Biochemist: The target is a DUF4115 domain-containing protein from Sphingobacteriaceae: MPGFVYLPGEKTQMGLPLRITYNDTDLVYQVNTSPINKTTSELEILLNGETITLQKDERSVWIQQGNGPLIDPELAQALGRSVSLRFRM

The starting binder is a nanobody, numbered sequentially along its chain: EVQLLESGGGEVQPGGSLRLSCAASGFTVRLASMSWYRQAPGKQREWVSTILMFGRTYYAESVKGRFTISRDNAKNTLYLQMSSLRAEDTAVYYCAKIVGASSPTDYGPNTYWGQGTLVTVKP

Computed backbone of the complex, before any changes:
């Protein structure tokens, strides 16, 4: 038997694939941020193989940050709102 | 490694047209957000146009209706079609792969730049 040991209870949840419709196009994304709760103000999202970081500002507007390619501001807001509703943020 | 190589600049009469090209390597133009900037002598670098990852385009008010940003994904090349050129459009034009921006008119410190191509509109 290999000497491999699994650490029970240790789970970094890679988000299940989620869908959003934007400009009549269905997009599939994953949320890499964990855990997500009412205090979460930063989301790391995998979209088209690129990591997109969204930061919620003081007015609850989602602004893209980080080094990923810039997406439409309206899409950034739609993604942030979609995640907020799904995870009861 | 990321490389950007602009071409297509030159001298043109007022009202004329030019198409600038930016041949990209080291990344896929289709998956990037990319911009054109320009810098006239003695002035700060000025944003001209941006194309986002999903193809949405933005233009500075001073060029709207005269310039068109586009890309050819098969050639991995960004374009700027310029028409109705004016003396005020004289500048070195730079292609950029935008990194770290939070808006279409901005760029972060790790943005990649081409060498520039000179456009001169005769007075």
């Amino acid at each position: 038997m290999p000497g491999f040991v699994y650490l029970p209870g240790e789970k970094t949840q890679m988000g299940l694939p989620l869908r959003i419709t934007y400009n009549d196009t269905d997009l599939v994304y994953q949320v890499n941020t964990s855990p997500i709760n009412k205090t979460t103000s930063e989301l790391e999202i995998l979209l088209n193989g690129e990591t997109i970081t969204l930061q919620k500002d003081e007015r609850s507007v989602w602004i893209q940050q980080g080094n990923g390619p810039l997406i439409d501001p309206e899409l950034a807001q739609a993604l942030g709102r979609s995640v907020s509703l799904r995870f009861r943020m | 490694e990321v490389q950007l190589l602009e071409s297509g600049g030159g001298e043109v009469q007022p009202g004329g047209s030019l198409r600038l090209s930016c041949a990209a390597s080291g990344f896929t133009v289709r998956l990037a957000s990319m911009s054109w900037y320009r810098q006239a002598p003695g002035k700060q670098r000025e944003w001209v146009s941006t194309i986002l990852m999903f193809g949405r385009t933005y233009y500075a008010e001073s060029v709207k209706g005269r310039f068109t940003i586009s890309r050819d994904n098969a050639k991995n090349t960004l374009y700027l079609q310029m028409s109705s050129l004016r003396a005020e459009d004289t500048a070195v034009y730079y292609c950029a792969k935008i990194v770290g921006a939070s808006s279409p008119t901005d760029y972060g410190p790790n943005t990649y730049w081409g060498q520039g191509t000179l456009v001169t509109v005769k007075p």

Structural biologist: All the structures and binding effects we discuss are computed predictions, not measurements.

Biochemist: The binder's F54, in CDR2, rests against target L27, L47, I71 and L75. Its L31, in CDR1, grazes target E50 and P69, and its S103, in CDR3, grazes target L70. How do L31Y, F54P and S103R together change binding?

Structural biologist: They leave predicted binding about as is, so the start remains our reference. Y31 meets target N48, P54 shifts to target Y22 and D72, and R103 stays peripheral. New backbone hydrogen bonds from binder M53 and R56 to target D72 may offset the lost aromatic packing.

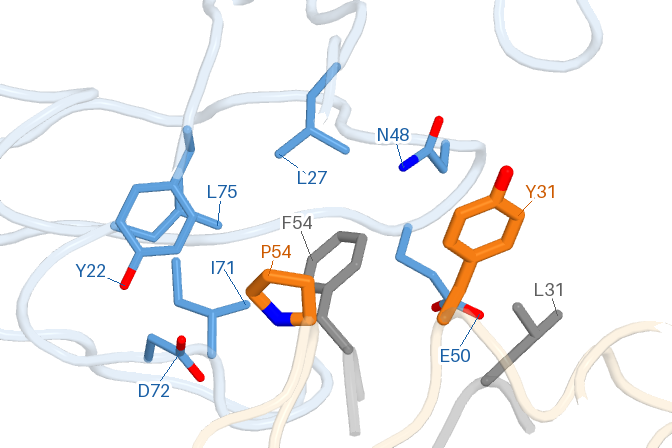
F54P and L31Y, with old side chains gray, new ones orange, and target residues including Y22, N48 and D72 blue. These views use one predicted model apiece and draw its polar contacts as dashes; the description keeps to bonds found in a majority of the models.

Biochemist: Binder S33, in CDR1, lies against target L70, while L31 is peripheral and D106, in CDR3, has no steady partner. Is combining L31S, S33A and D106P likely to be harmful?

Structural biologist: Yes, likely harmful. The variant cannot be placed reliably on the target, so contacts offer no explanation, and no single substitution can be blamed.

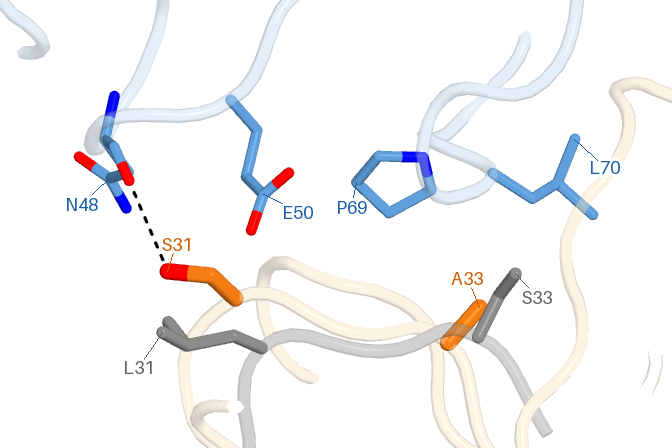
L31S and S33A, with target N48, E50, P69 and L70.

Biochemist: Say we engineer only S33V into the binder, beside target L70. Gain, loss, or no real change?

Structural biologist: No real change is predicted. Valine contacts target P69 as well as L70, but binder M53 loses its backbone hydrogen bond to that leucine. The effects may cancel.

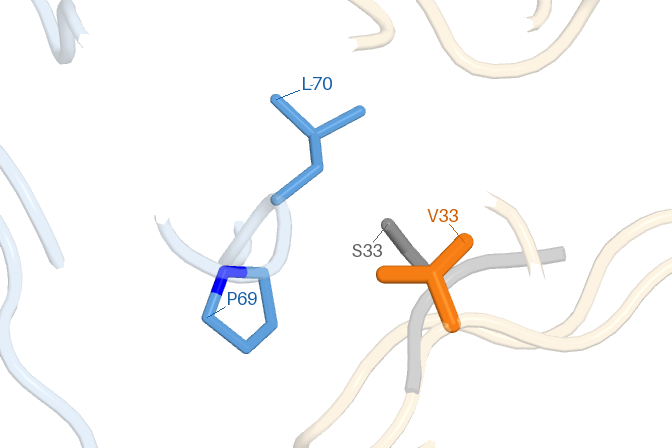
S33V, with target P69 and L70.

Biochemist: Binder L52, in CDR2, leans on target L70. Its S102, in CDR3, only brushes target Q64 and L70, and its L31 is similarly marginal. What is the expected outcome of L31V, L52K and S102M?

Structural biologist: Likely severely impaired relative to the reference, with no dependable binding mode. A charge against the hydrophobic target L70 is a plausible cause, though the substitutions are not separated.

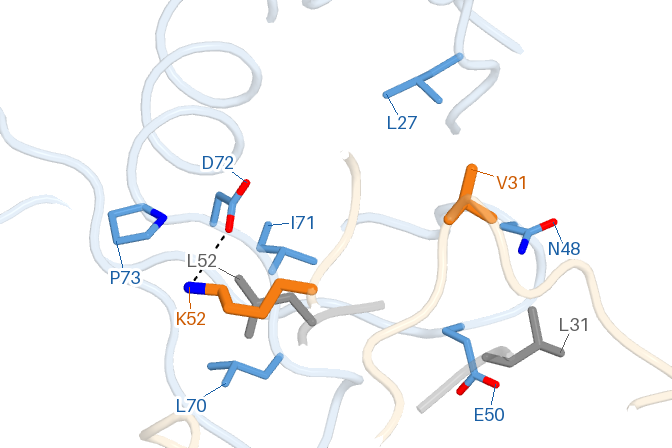
L52K and L31V, with target residues including N48, L70 and I71.

Biochemist: Binder P104, in CDR3, also sits against target L70. Can P104Q be regarded as beneficial?

Structural biologist: No, it is predicted to be detrimental, and the complex becomes uncertain. Proline may supply both a nonpolar surface and a loop constraint that flexible, polar glutamine lacks.

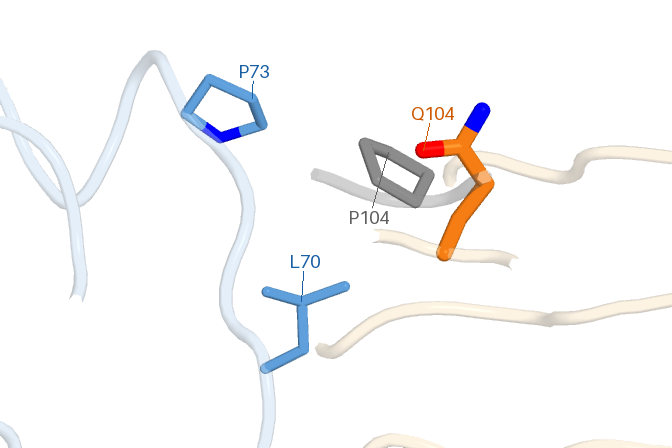
P104Q, with target L70 and P73.

Biochemist: Binder S33 and L52 both contact target L70, which binder S103 skims. How do S33K, L52Y and S103G change binding?

Structural biologist: They sharply erode predicted binding, leaving no trustworthy arrangement. Two larger side chains may crowd target L70, while glycine may loosen CDR3.

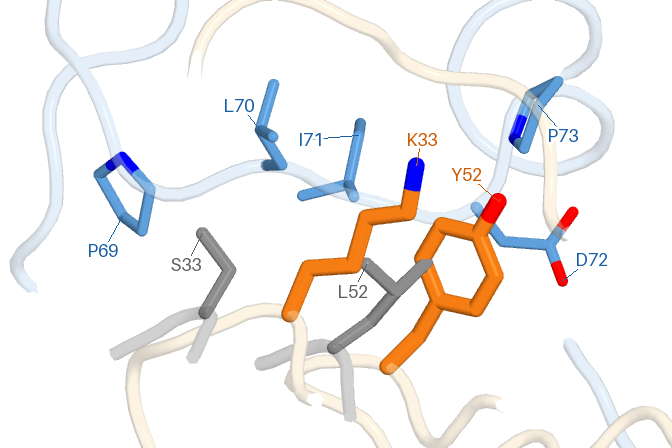
L52Y and S33K, with target P69 through P73.

Biochemist: Is S103W alone, replacing that light touch on target L70, likely to be harmful?

Structural biologist: No, likely very beneficial, and this variant becomes the reference. W103 reaches target I63, and binder S102 gains a hydrogen bond to the backbone of target Q64. The large ring probably covers hydrophobic surface that serine cannot reach.

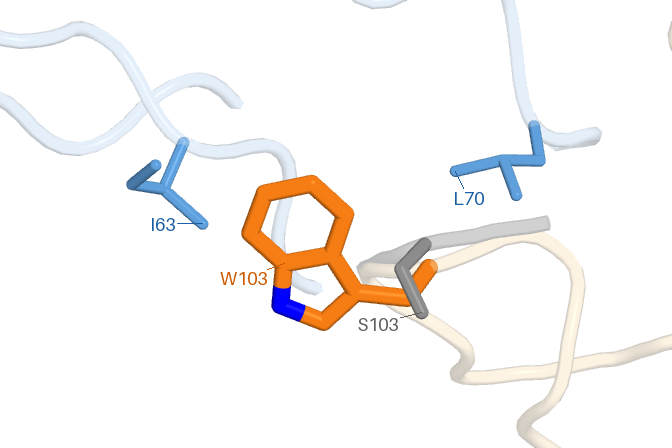
S103W, with target I63 and L70.

Biochemist: Say we introduce S102T, where serine now bonds to the backbone of target Q64. Gain, loss, or no real change?

Structural biologist: No real change is expected, so serine stays. Threonine keeps the bond, presumably through its own hydroxyl, and its added contact with target I63 brings no evident benefit.

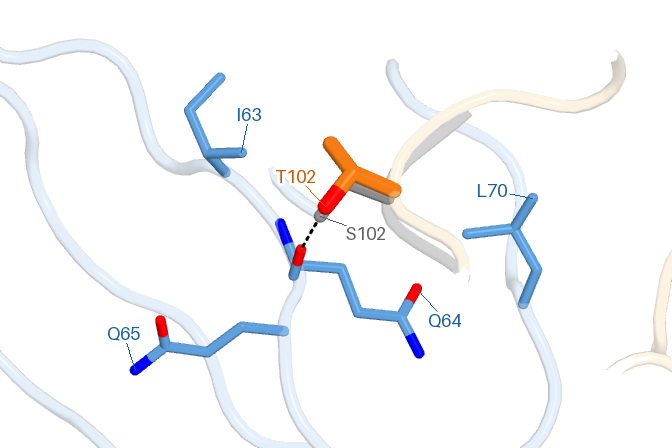
S102T, with target I63, Q64, Q65 and L70.

Biochemist: Binder V99, in CDR3, nestles against target N67. What outcome should we expect from V99N?

Structural biologist: Likely greatly impaired relative to the reference. N99 only skims target N67, G68 and P69. Losing valine's close fit seems to outweigh a new hydrogen bond from binder N110 to target N67.

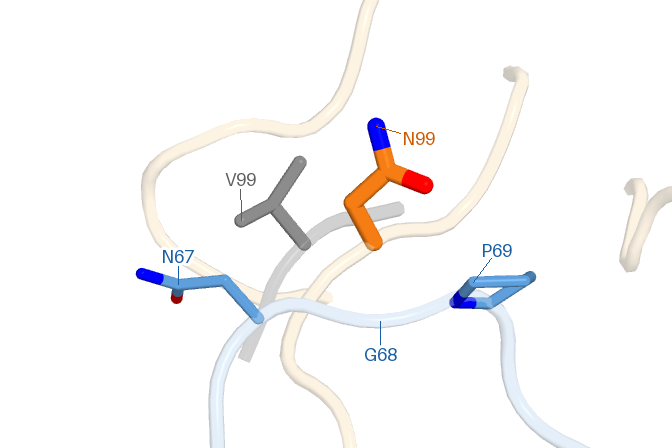
V99N, with target N67, G68 and P69.

Biochemist: Binder L31 makes only glancing contact with target N48, E50 and P69. Can L31N be regarded as beneficial?

Structural biologist: Yes, it is predicted to be beneficial, and it joins S103W in the reference. The contacts remain just as faint and don't explain the gain. An amide may simply suit this largely polar edge better.

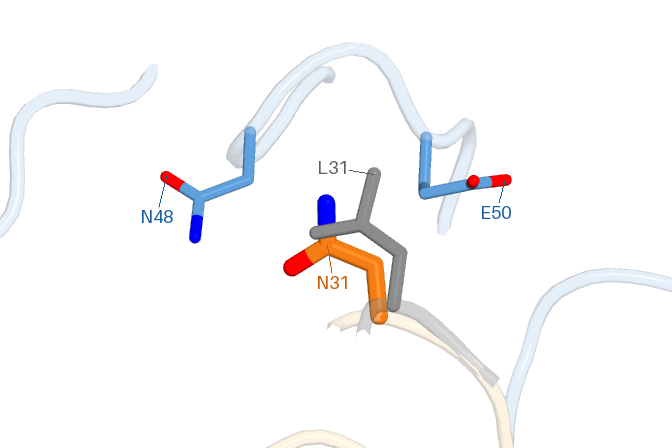
L31N, with target N48 and E50.

Biochemist: Binder G100, in CDR3, brushes target G66 and N67, while binder R30, in CDR1, and D106 lack steady partners. How do R30G, G100S and D106G change binding?

Structural biologist: They boost predicted binding, and all three enter the reference. S100 fits against target Q64 and L70 and makes a backbone hydrogen bond with target G68. Binder A101 bonds likewise with target G66, and binder R56 gains a salt bridge to target D72. However, binder S102 loses its bond to target Q64, and W103 leaves target I63. Closer backbone pairing may drive the gain, but no substitution can be credited individually.

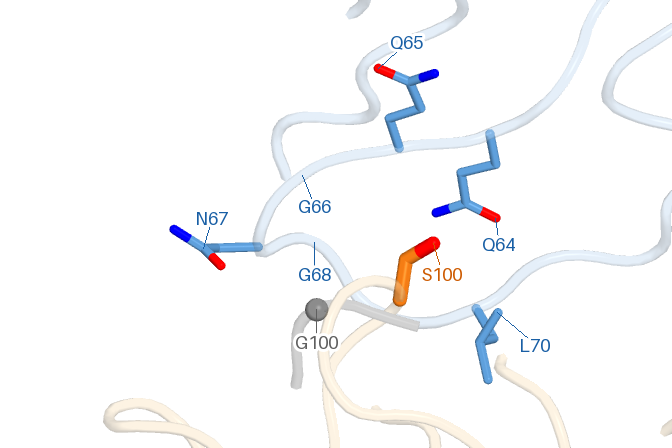
G100S, with target Q64 through G68 and L70.

Biochemist: Binder N110, in CDR3, touches and hydrogen-bonds to target N67. Say we make N110L. Gain, loss, or no real change?

Structural biologist: A predicted loss. Leucine finds no steady partner, and binder V99 loses its packing with target N67 and G68, despite gaining a backbone bond to the latter. The amide probably helps hold CDR3 against this target loop.

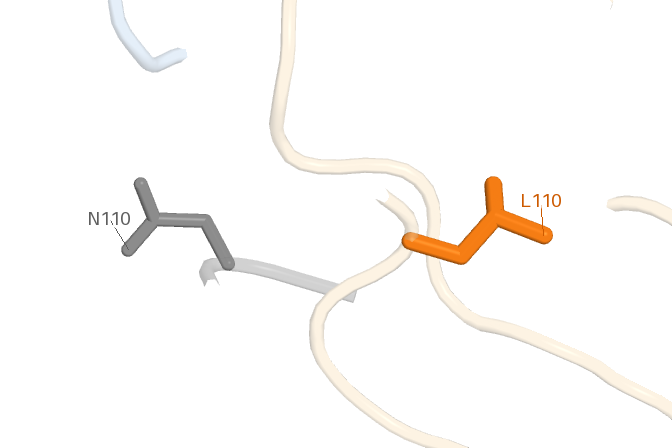
N110L, with the old binder laid onto the new pose.

Biochemist: Binder L52 still leans on target L70. What is the expected outcome of L52N alone?

Structural biologist: Likely far weaker than the reference, with no reliable placement on the target. Asparagine is close to leucine in size but polar, which suggests that hydrophobic character matters here.

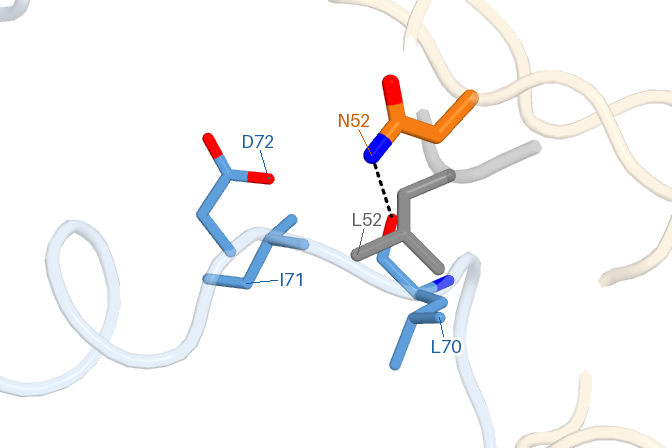
L52N, with target L70, I71 and D72.

Biochemist: Binder R56, in CDR2, forms salt bridges with target D72 and E74. Can R56K be regarded as beneficial?

Structural biologist: No, it is predicted to be inconsequential, so arginine stays. Lysine still touches target D72 but bridges only to E74. A positive charge near this acidic pair may be enough.

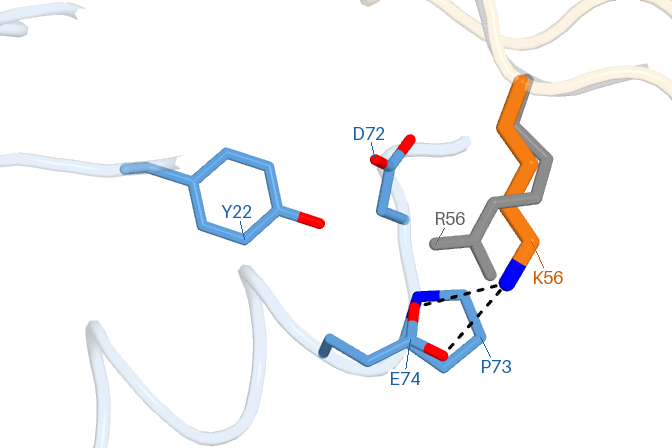
R56K, with target Y22, D72, P73 and E74.

Biochemist: Binder S33 now fits against target P69 and L70 and hydrogen-bonds to the latter's backbone. How does S33T change binding?

Structural biologist: It erodes predicted binding. Threonine keeps the bond but loses the packing, and CDR3 loosens against target G66 through G68. Similarly shaped valine is tolerated in the starting design, so branching alone is no explanation; the present interface may be less accommodating.

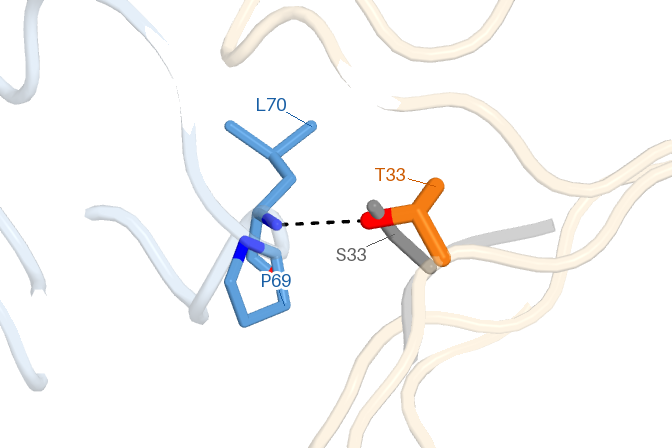
S33T, with target P69 and L70.

Biochemist: Binder S100 lies against target Q64 and L70 and pairs with the backbone of target G68. Is S100Y likely to be harmful?

Structural biologist: Yes, likely very harmful. Tyrosine gives up those interactions for contact with target G66, and binder R56 loses its salt bridge to target D72. New contacts elsewhere don't compensate. The ring is probably too large for serine's niche.

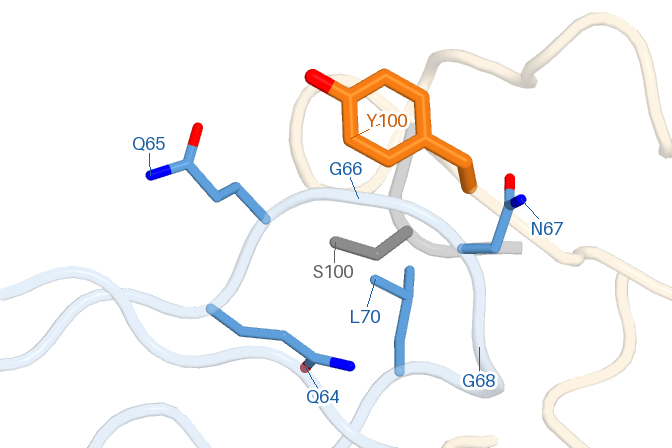
S100Y, with target Q64 through G68 and L70.

Biochemist: Which design comes out best overall?

Structural biologist: The one carrying R30G, L31N, G100S, S103W and D106G, which is predicted to bind far better than the start: EVQLLESGGGEVQPGGSLRLSCAASGFTVGNASMSWYRQAPGKQREWVSTILMFGRTYYAESVKGRFTISRDNAKNTLYLQMSSLRAEDTAVYYCAKIVSASWPTGYGPNTYWGQGTLVTVKP

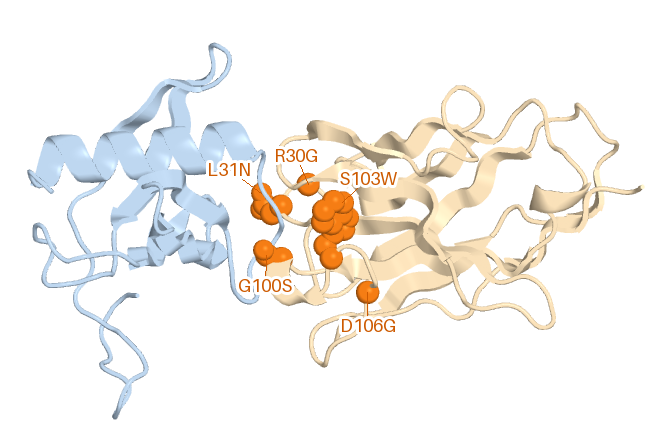
The final complex, with the target pale blue, the binder pale orange, and side chains that differ from the start as orange spheres.

Biochemist: What does this target want from a binder?

Structural biologist: The predictions favor a close fit around target L70, supplied by the binder's small S33 and S100 and hydrophobic L52 and W103. Binder M53 pairs with the backbone of that same leucine, while F54 covers target L27, L47, I71 and L75, although one combined variant manages without its ring.

Along the target loop from G66 to G68, they favor backbone pairing by binder S100 and A101, supported by nonpolar V99 and the amide of N110. Either arginine or lysine at binder position 56 suits target D72 and E74. Position 31 prefers asparagine to leucine, and position 104 prefers proline to glutamine.

They argue against polar replacements for binder L52 or V99, an aromatic ring at 100, removing the amide at 110, and enlarging S33 in the final interface.